Variants of a minibinder against a SiaC family protein

The target was a SiaC family regulatory phosphoprotein domain-containing protein from Steroidobacteraceae.

Target sequence, possibly a single domain of the protein: MERLTLAATQFTPLVDFDYASRALTLQGESYPENAAEFYRPILSALREYASDGAQSGKTTVTLQFAYVNSSSTRSLQQLLTLLDAAARDGASIEVRWLVELDDDVMTELGVDLLSDKSSLSYEIVSR

Starting minibinder, 63 residues: MKIPGVKIEIVRRGNTVTIVVPYDELSPRQRRRVVRFIRRLAREGRVFKVEYSDGELTIRAEA

Backbone model:
């Protein structure tokens, strides 16, 4: 698989799926006009990555959002559910949900999205 | 500091508390109470870190 890179825009996060280092990153703000369309190739790439049984090392997923609208939240839920299923099937995956200091909204969102993902290891950290 | 019906371990150091929850051993109802508790702490701006690994949930928060 080739590295997936999408530059950040005013409405969409930076996306960097570096499969060689097993480091998957989304960072920035997410309020695209059509979240399903924006996230479709991202979810598709992630499904392919997870289904490739040759991946035996630890994957680190870093999610750092300053803002996420409700439609993007639904797409992030799909993303995390996919990772949780992969982890349940034996993949070693850690999710890092990074929030700005005193950002209670993003902290609560991280809790809401991750609290039922029992096969993942995760941390929610303010920095 | 207490979560009704949930056994937790609390360690205090200065103005920080560490709360350890045996999350995988909890019923779905108990897990919902833990999540509600964390959301309340987050809304109050008191959460420094939530970590989950190997069935154990650890919360570091302002006392």
């Amino acid at each position: 698989m080739e590295r997936l890179t999408l530059a950040a825009t005013q409405f969409t996060p930076l996306v960097d799926f570096d499969y060689a280092s097993r480091a998957l990153t989304l960072q920035g703000e997410s309020y695209p006009e059509n979240a399903a369309e924006f996230y479709r190739p991202i979810l598709s790439a992630l499904r392919e990555y997870a289904s490739d049984g040759a991946q035996s090392g630890k994957t680190t997923v870093t999610l750092q959002f300053a803002y996420v609208n409700s439609s993007s939240t639904r797409s992030l839920q799909q993303l995390l559910t996919l990772l949780d299923a992969a982890a349940r099937d034996g993949a070693s995956i850690e999710v890092r949900w990074l929030v700005e200091l005193d950002d209670d909204v993003m902290t609560e969102l991280g809790v809401d999205l991750l609290s039922d993902k029992s096969s993942l290891s995760y941390e929610i950290v303010s920095r | 500091m207490k979560i009704p019906g949930v056994k937790i371990e609390i360690v205090r150091r200065g103005n920080t508390v560490t709360i350890v929850v045996p999350y995988d051993e909890l019923s779905p109802r108990q897990r919902r109470r833990v999540v509600r508790f964390i959301r309340r702490l987050a809304r109050e701006g008191r959460v420094f870190k939530v970590e989950y690994s190997d069935g154990e949930l650890t919360i570091r928060a302002e006392a």

All structures and binding effects described here, however plausible, were computed rather than measured.

The first candidate carried F48R, in the binder's third strand, where F48 made a backbone-to-backbone hydrogen bond with target S126. The edit was expected to help greatly, and this candidate replaced the starting design as the template for further edits. R48 kept the backbone bond, and farther along the strand binder S53 gained a hydrogen bond to target S121. Arginine may have suited an exposed site near an acidic target better than phenylalanine did, though it formed no salt bridge of its own.

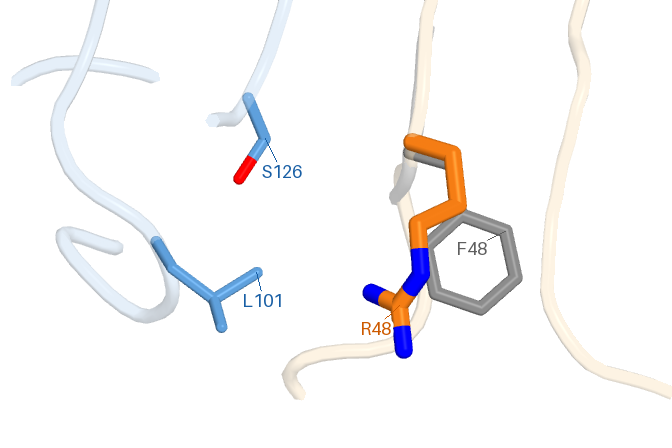
F48R beside target L101 and S126, with the old side chain in gray, the new one in orange and target residues in blue. The close-ups each come from a single predicted structure, whose polar contacts are dashed; a bond that most other predictions lack is treated as absent in the text.

Y23V changed a binder loop tyrosine that hydrogen-bonded to the backbone of target S115. This was expected to hurt, and the template stayed as it was. V23 found no steady partner, although binder V35 and A42 now rested against target S115 and E108, respectively. Valine is short and has no hydroxyl, and the added packing apparently did not repay the lost bond.

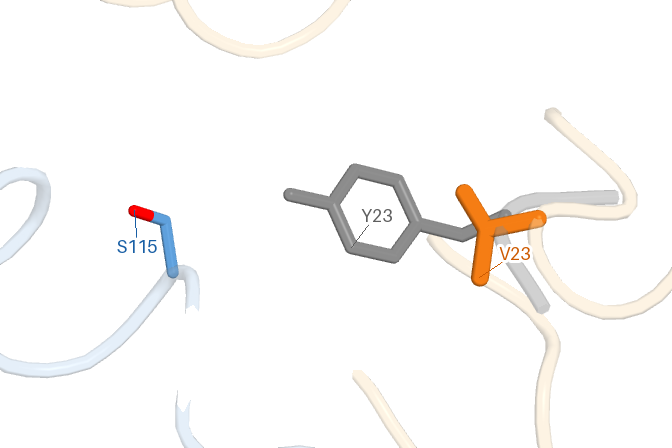
Y23V beside target S115.

Back in the third strand, V50R replaced a valine that both paired its backbone with target I124 and packed against that residue. The edit was expected to hurt badly, and the binder could no longer be placed reliably on the target. Most likely a long, charged side chain could not fit where a small hydrophobic one had lain between the two proteins.

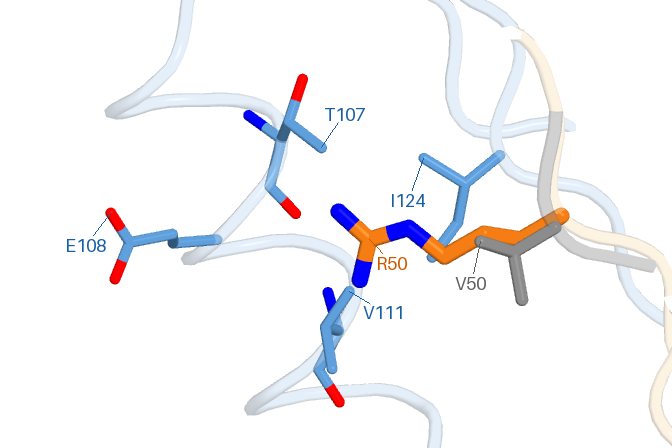
V50R laid onto the template's pose, with target T107, E108, V111 and I124.

V35E/K49G altered two regions of the binder. V35, in the first helix, only grazed target V111 and S115, while K49, in the third strand, lay against target E123 and V125 and formed a salt bridge with E123. Together the edits were expected to do considerable harm. E35 packed against target S115 and D116, G49 just brushed target I124, and binder R39 and S53 lost their respective links to target E108 and S121. A carboxylate beside an aspartate and a flexible glycine within a strand were both plausible causes.

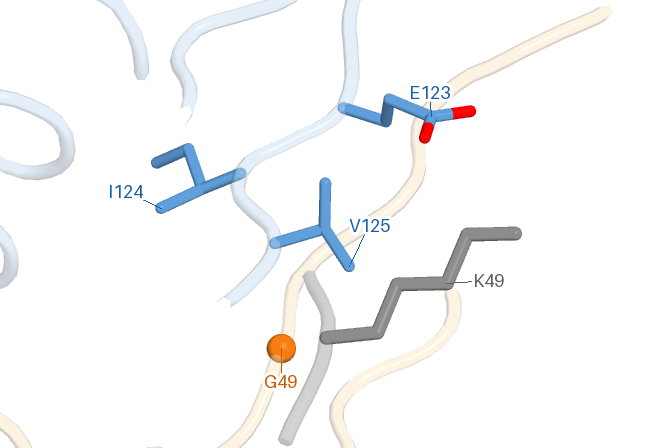
K49G with target E123, I124 and V125.

D24H fell in a binder loop, at an aspartate that made only glancing contact with target S118. Predicted binding was essentially unchanged, and the edit was not kept. H24 had no lasting contact with the target, so the position probably lay too far toward the rim for this swap to matter.

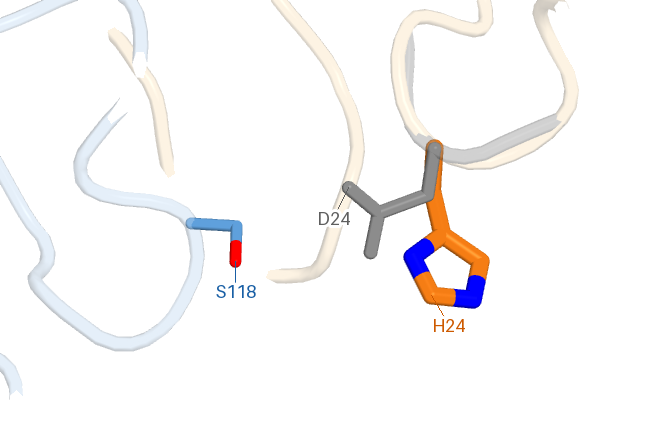
D24H near target S118.

The next candidate, A42Y, changed a first-helix alanine that sat against target T107. It was expected to hurt severely, and no dependable arrangement of the complex emerged. The helix probably approached the target so closely here that there was room for a methyl group but not for an aromatic ring.

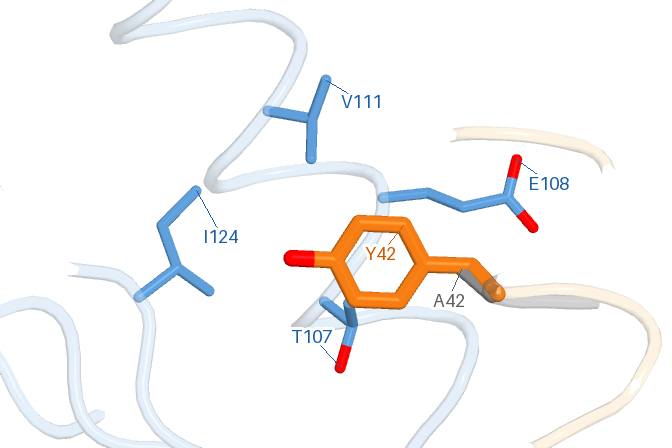
A42Y superimposed on the template's pose, with target T107, E108, V111 and I124.

In R39E/V47T, the helix arginine being replaced formed salt bridges with target E108 and D112, and the loop valine leaned on target T107. A large loss of binding was predicted, with the binder's position left uncertain. Putting a negative charge next to two carboxylates looked the likelier culprit, but the more polar residue at 47 may have contributed, and neither edit was tried alone.

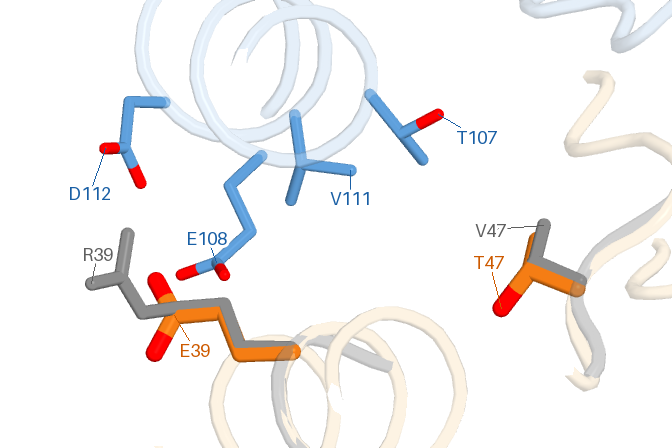
R39E/V47T laid onto the template's pose, with target T107, E108, V111 and D112.

V35S returned to the helix valine that lightly touched target V111 and S115. This single edit was expected to hurt a great deal. S35 touched the same residues just as lightly. Elsewhere, binder R39 traded its salt bridge with target E108 for simple packing, and binder R48 settled against target L101. These shifts hardly explained so large an effect; perhaps valine supplied hydrophobic cover or local stability that serine could not.

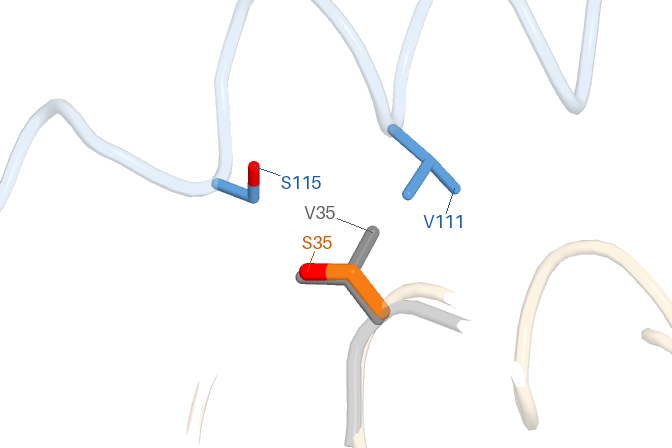
V35S with target V111 and S115.

V50R/S53A combined two third-strand edits, at the valine paired with target I124 and the serine hydrogen-bonded to target S121. The pair was expected to hurt heavily and gave no trustworthy bound structure. Since V50R had done the same alone, the arginine was probably explanation enough, and the effect of S53A remained unknown.

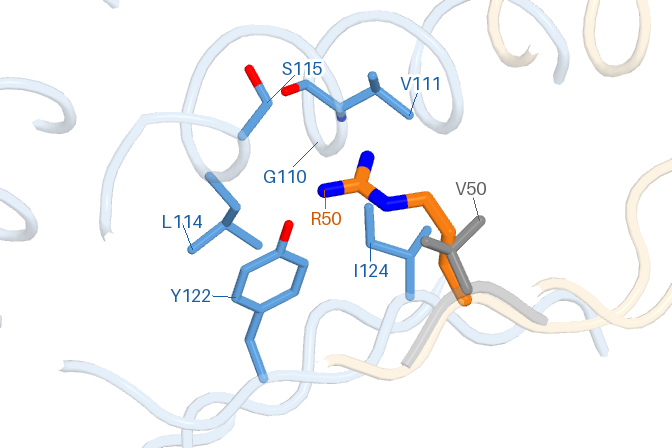
V50R from the double variant, set on the template's pose among target G110, V111, L114, S115, Y122 and I124.

K49D/Y52L also lay in the third strand. Binder K49 contacted target E123 and V125. Binder Y52 hydrogen-bonded to the backbone of target S118, packed against target S118 and Y122, and paired its own backbone with Y122. The candidate was expected to bind far more weakly, and its placement was unresolved. Charge repulsion at 49 and loss of the ring and hydroxyl at 52 could each have played a part.

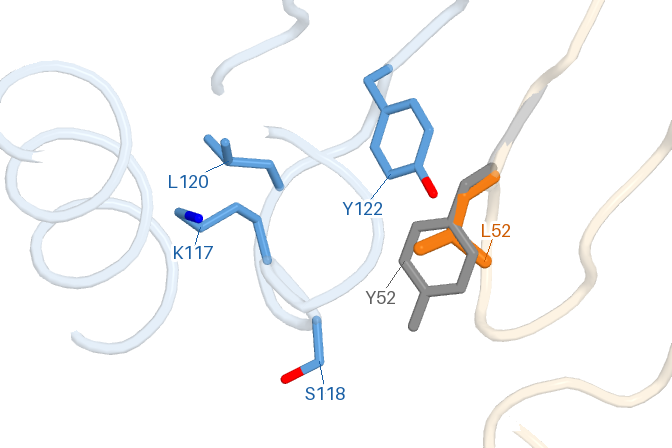
Y52L laid onto the template's pose, with target K117, S118, L120 and Y122.

K49D then appeared alone, replacing the lysine that bridged to target E123 and lay against target V125. It was expected to hurt sharply even with Y52 intact, and again no convincing complex formed. Aspartate would have brought a negative charge close to E123, and it is also a poor strand former, so it may have unsettled the pairing in both ways.

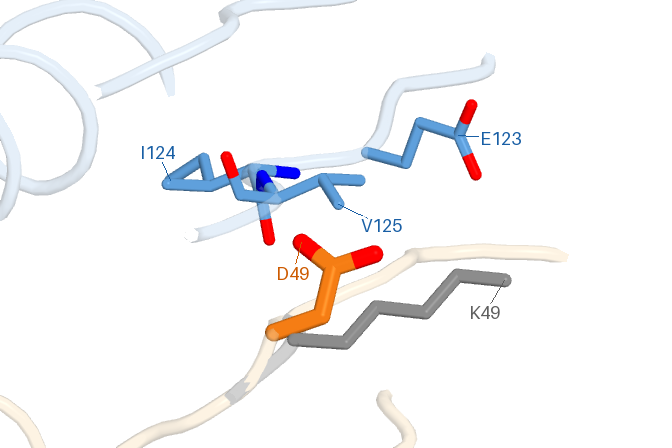
K49D superimposed on the template's pose, with target E123, I124 and V125.

L57M sat in the binder's fourth strand, where the leucine scarcely reached target Y122. The edit was expected to help, and it joined F48R in the template. M57 made similarly faint contact with Y122, while binder R39 gained packing against target E108. The contacts offered no clear explanation, although a more flexible hydrophobic side chain might have let the helix and sheet settle better.

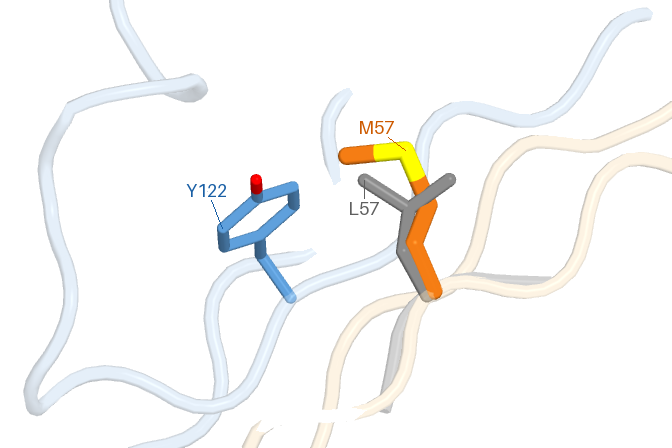
L57M near target Y122.

On this new template, Y52L by itself replaced the tyrosine that engaged target S118 and Y122. Substantial harm was expected. L52 kept the backbone pairing and packing with Y122 but lost both the hydrogen bond and the packing with S118. Binder R39, K49 and S53 also gave up contacts with target E108, V125 and S121, respectively, while binder V35 and R48 gained packing with target S115 and L101. Leucine seemed unable to reach the target's loop, and the neighboring strand contacts may have loosened as a result.

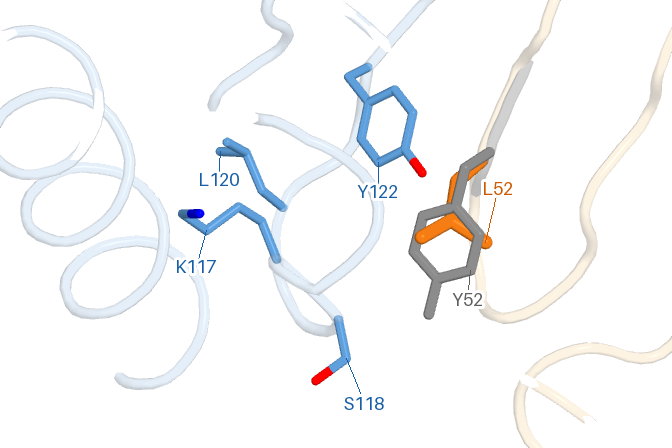
Y52L with target K117, S118, L120 and Y122.

Y23F/Y52F took the hydroxyls from the two binder tyrosines that hydrogen-bonded to the target backbone, at S115 and S118 respectively. This was expected to hurt greatly, and the binder had no well-defined position. Because both rings remained, the result pointed to at least one hydroxyl being important, without showing which.

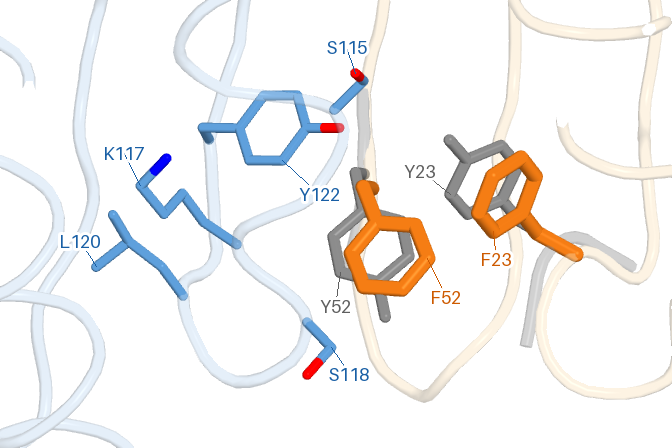
Y23F/Y52F with target S115, K117, S118, L120 and Y122.

E51N changed a third-strand glutamate that sat close to another negative charge, target E123. It was expected to make little difference and was not carried forward. N51 only skimmed target Y122 and E123. Either the repulsion had cost little, or the relief was offset by asparagine's weak preference for strands.

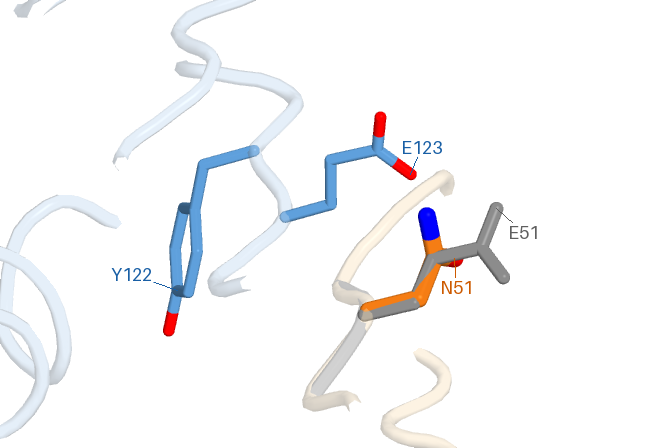
E51N beside target Y122 and E123.

Y52E put a carboxylate in place of the binder ring that lay against target S118 and Y122. Predicted binding fell steeply, and no reliable docked structure remained. A charged glutamate can neither donate a hydrogen bond from its side chain nor offer a broad packing face. Taken with the leucine and phenylalanine variants, this suggested that the site favored the whole tyrosine.

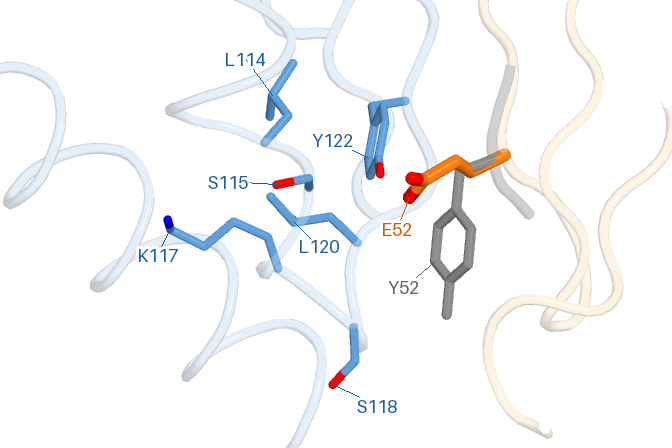
Y52E set on the template's pose, with target L114, S115, K117, S118, L120 and Y122.

With K49T, the lysine that lay across target E123 and V125 became threonine. The edit was expected neither to help nor to hurt, and the template kept its lysine. T49 still packed against V125 but had no salt bridge to E123, so that bridge looked dispensable. Threonine sits comfortably in strands, unlike aspartate or glycine, which suggested that strand geometry and some packing mattered more here than positive charge.

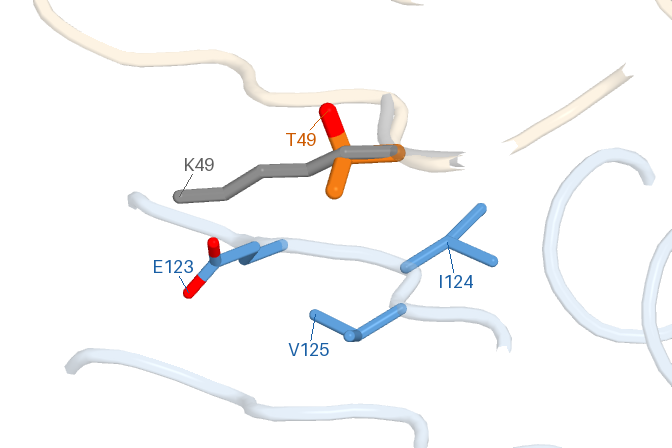
K49T with target E123, I124 and V125.

R39K/E51H changed the helix arginine that packed against target E108 and bridged to target D112, along with the strand glutamate near target E123. The combination was expected to help, and both edits entered the template. K39 preserved the arginine's contacts, and H51 lightly touched target Y122 and E123 without the like-charge pairing. Lysine may have fitted better, or histidine may have eased repulsion, but neither could be credited alone, and removing the charge with E51N had not been enough.

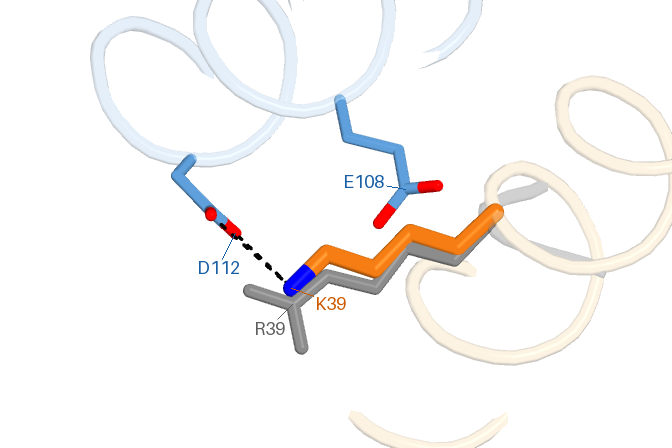
R39K with target E108 and D112.

R43D reversed the charge of a first-helix arginine that formed a salt bridge with target E108. No appreciable change in binding was expected, and the template retained R43. D43 sat near the like charges of target D104 and E108, so the contacts did not account for the tolerance. Possibly the site was exposed enough for water to screen them.

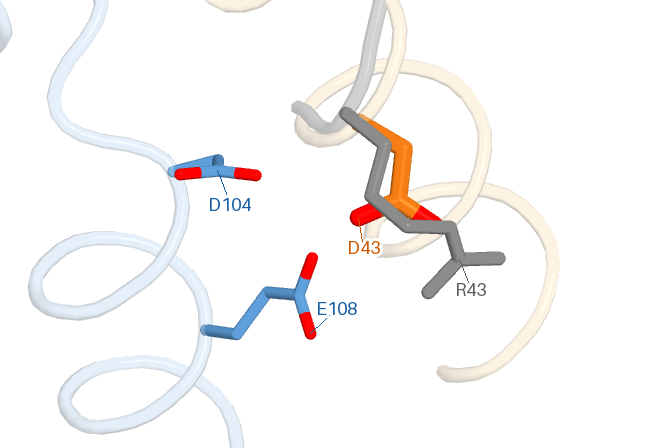
R43D near target D104 and E108.

The best design overall carried R39K/F48R/E51H/L57M. It was predicted to bind far better than the starting design, through a confidently modelled interface.

Final sequence: MKIPGVKIEIVRRGNTVTIVVPYDELSPRQRRRVVRFIKRLAREGRVRKVHYSDGEMTIRAEA

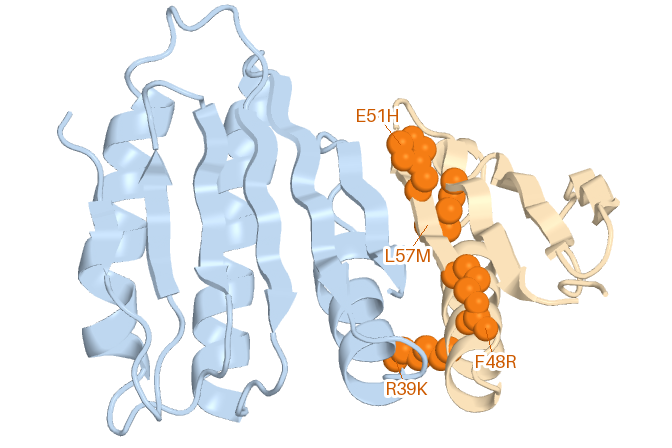
The whole final complex, with the target in pale blue, the binder in pale orange and the side chains that differ from the start as orange spheres.

The predictions favored a binder that laid its third strand along the target's, with the backbones of binder residues 48, 50 and 52 bonded to target S126, I124 and Y122. Along that strand they preferred arginine to phenylalanine at 48, a compact hydrophobic valine at 50, and tyrosine at 52 to reach the backbone of target S118. Lysine or threonine served at 49, packing against target V125, and S53 added a hydrogen bond to target S121. Binder Y23 gave a further hold on the backbone of target S115.

On the binder's helix, the predictions favored valine at 35 beside target V111, a positive residue at 39 facing target E108 and D112, and a small residue at 42 against target T107, which binder V47 also touched. Methionine was preferred to leucine at 57, while positions 24, 43 and 51 tolerated the edits tried. The changes predicted to be worth avoiding were bulk at 42, arginine at 50, serine at 35, aspartate at 49, replacement of either interface tyrosine and, less certainly, an acidic residue at 35 or 39 or glycine at 49.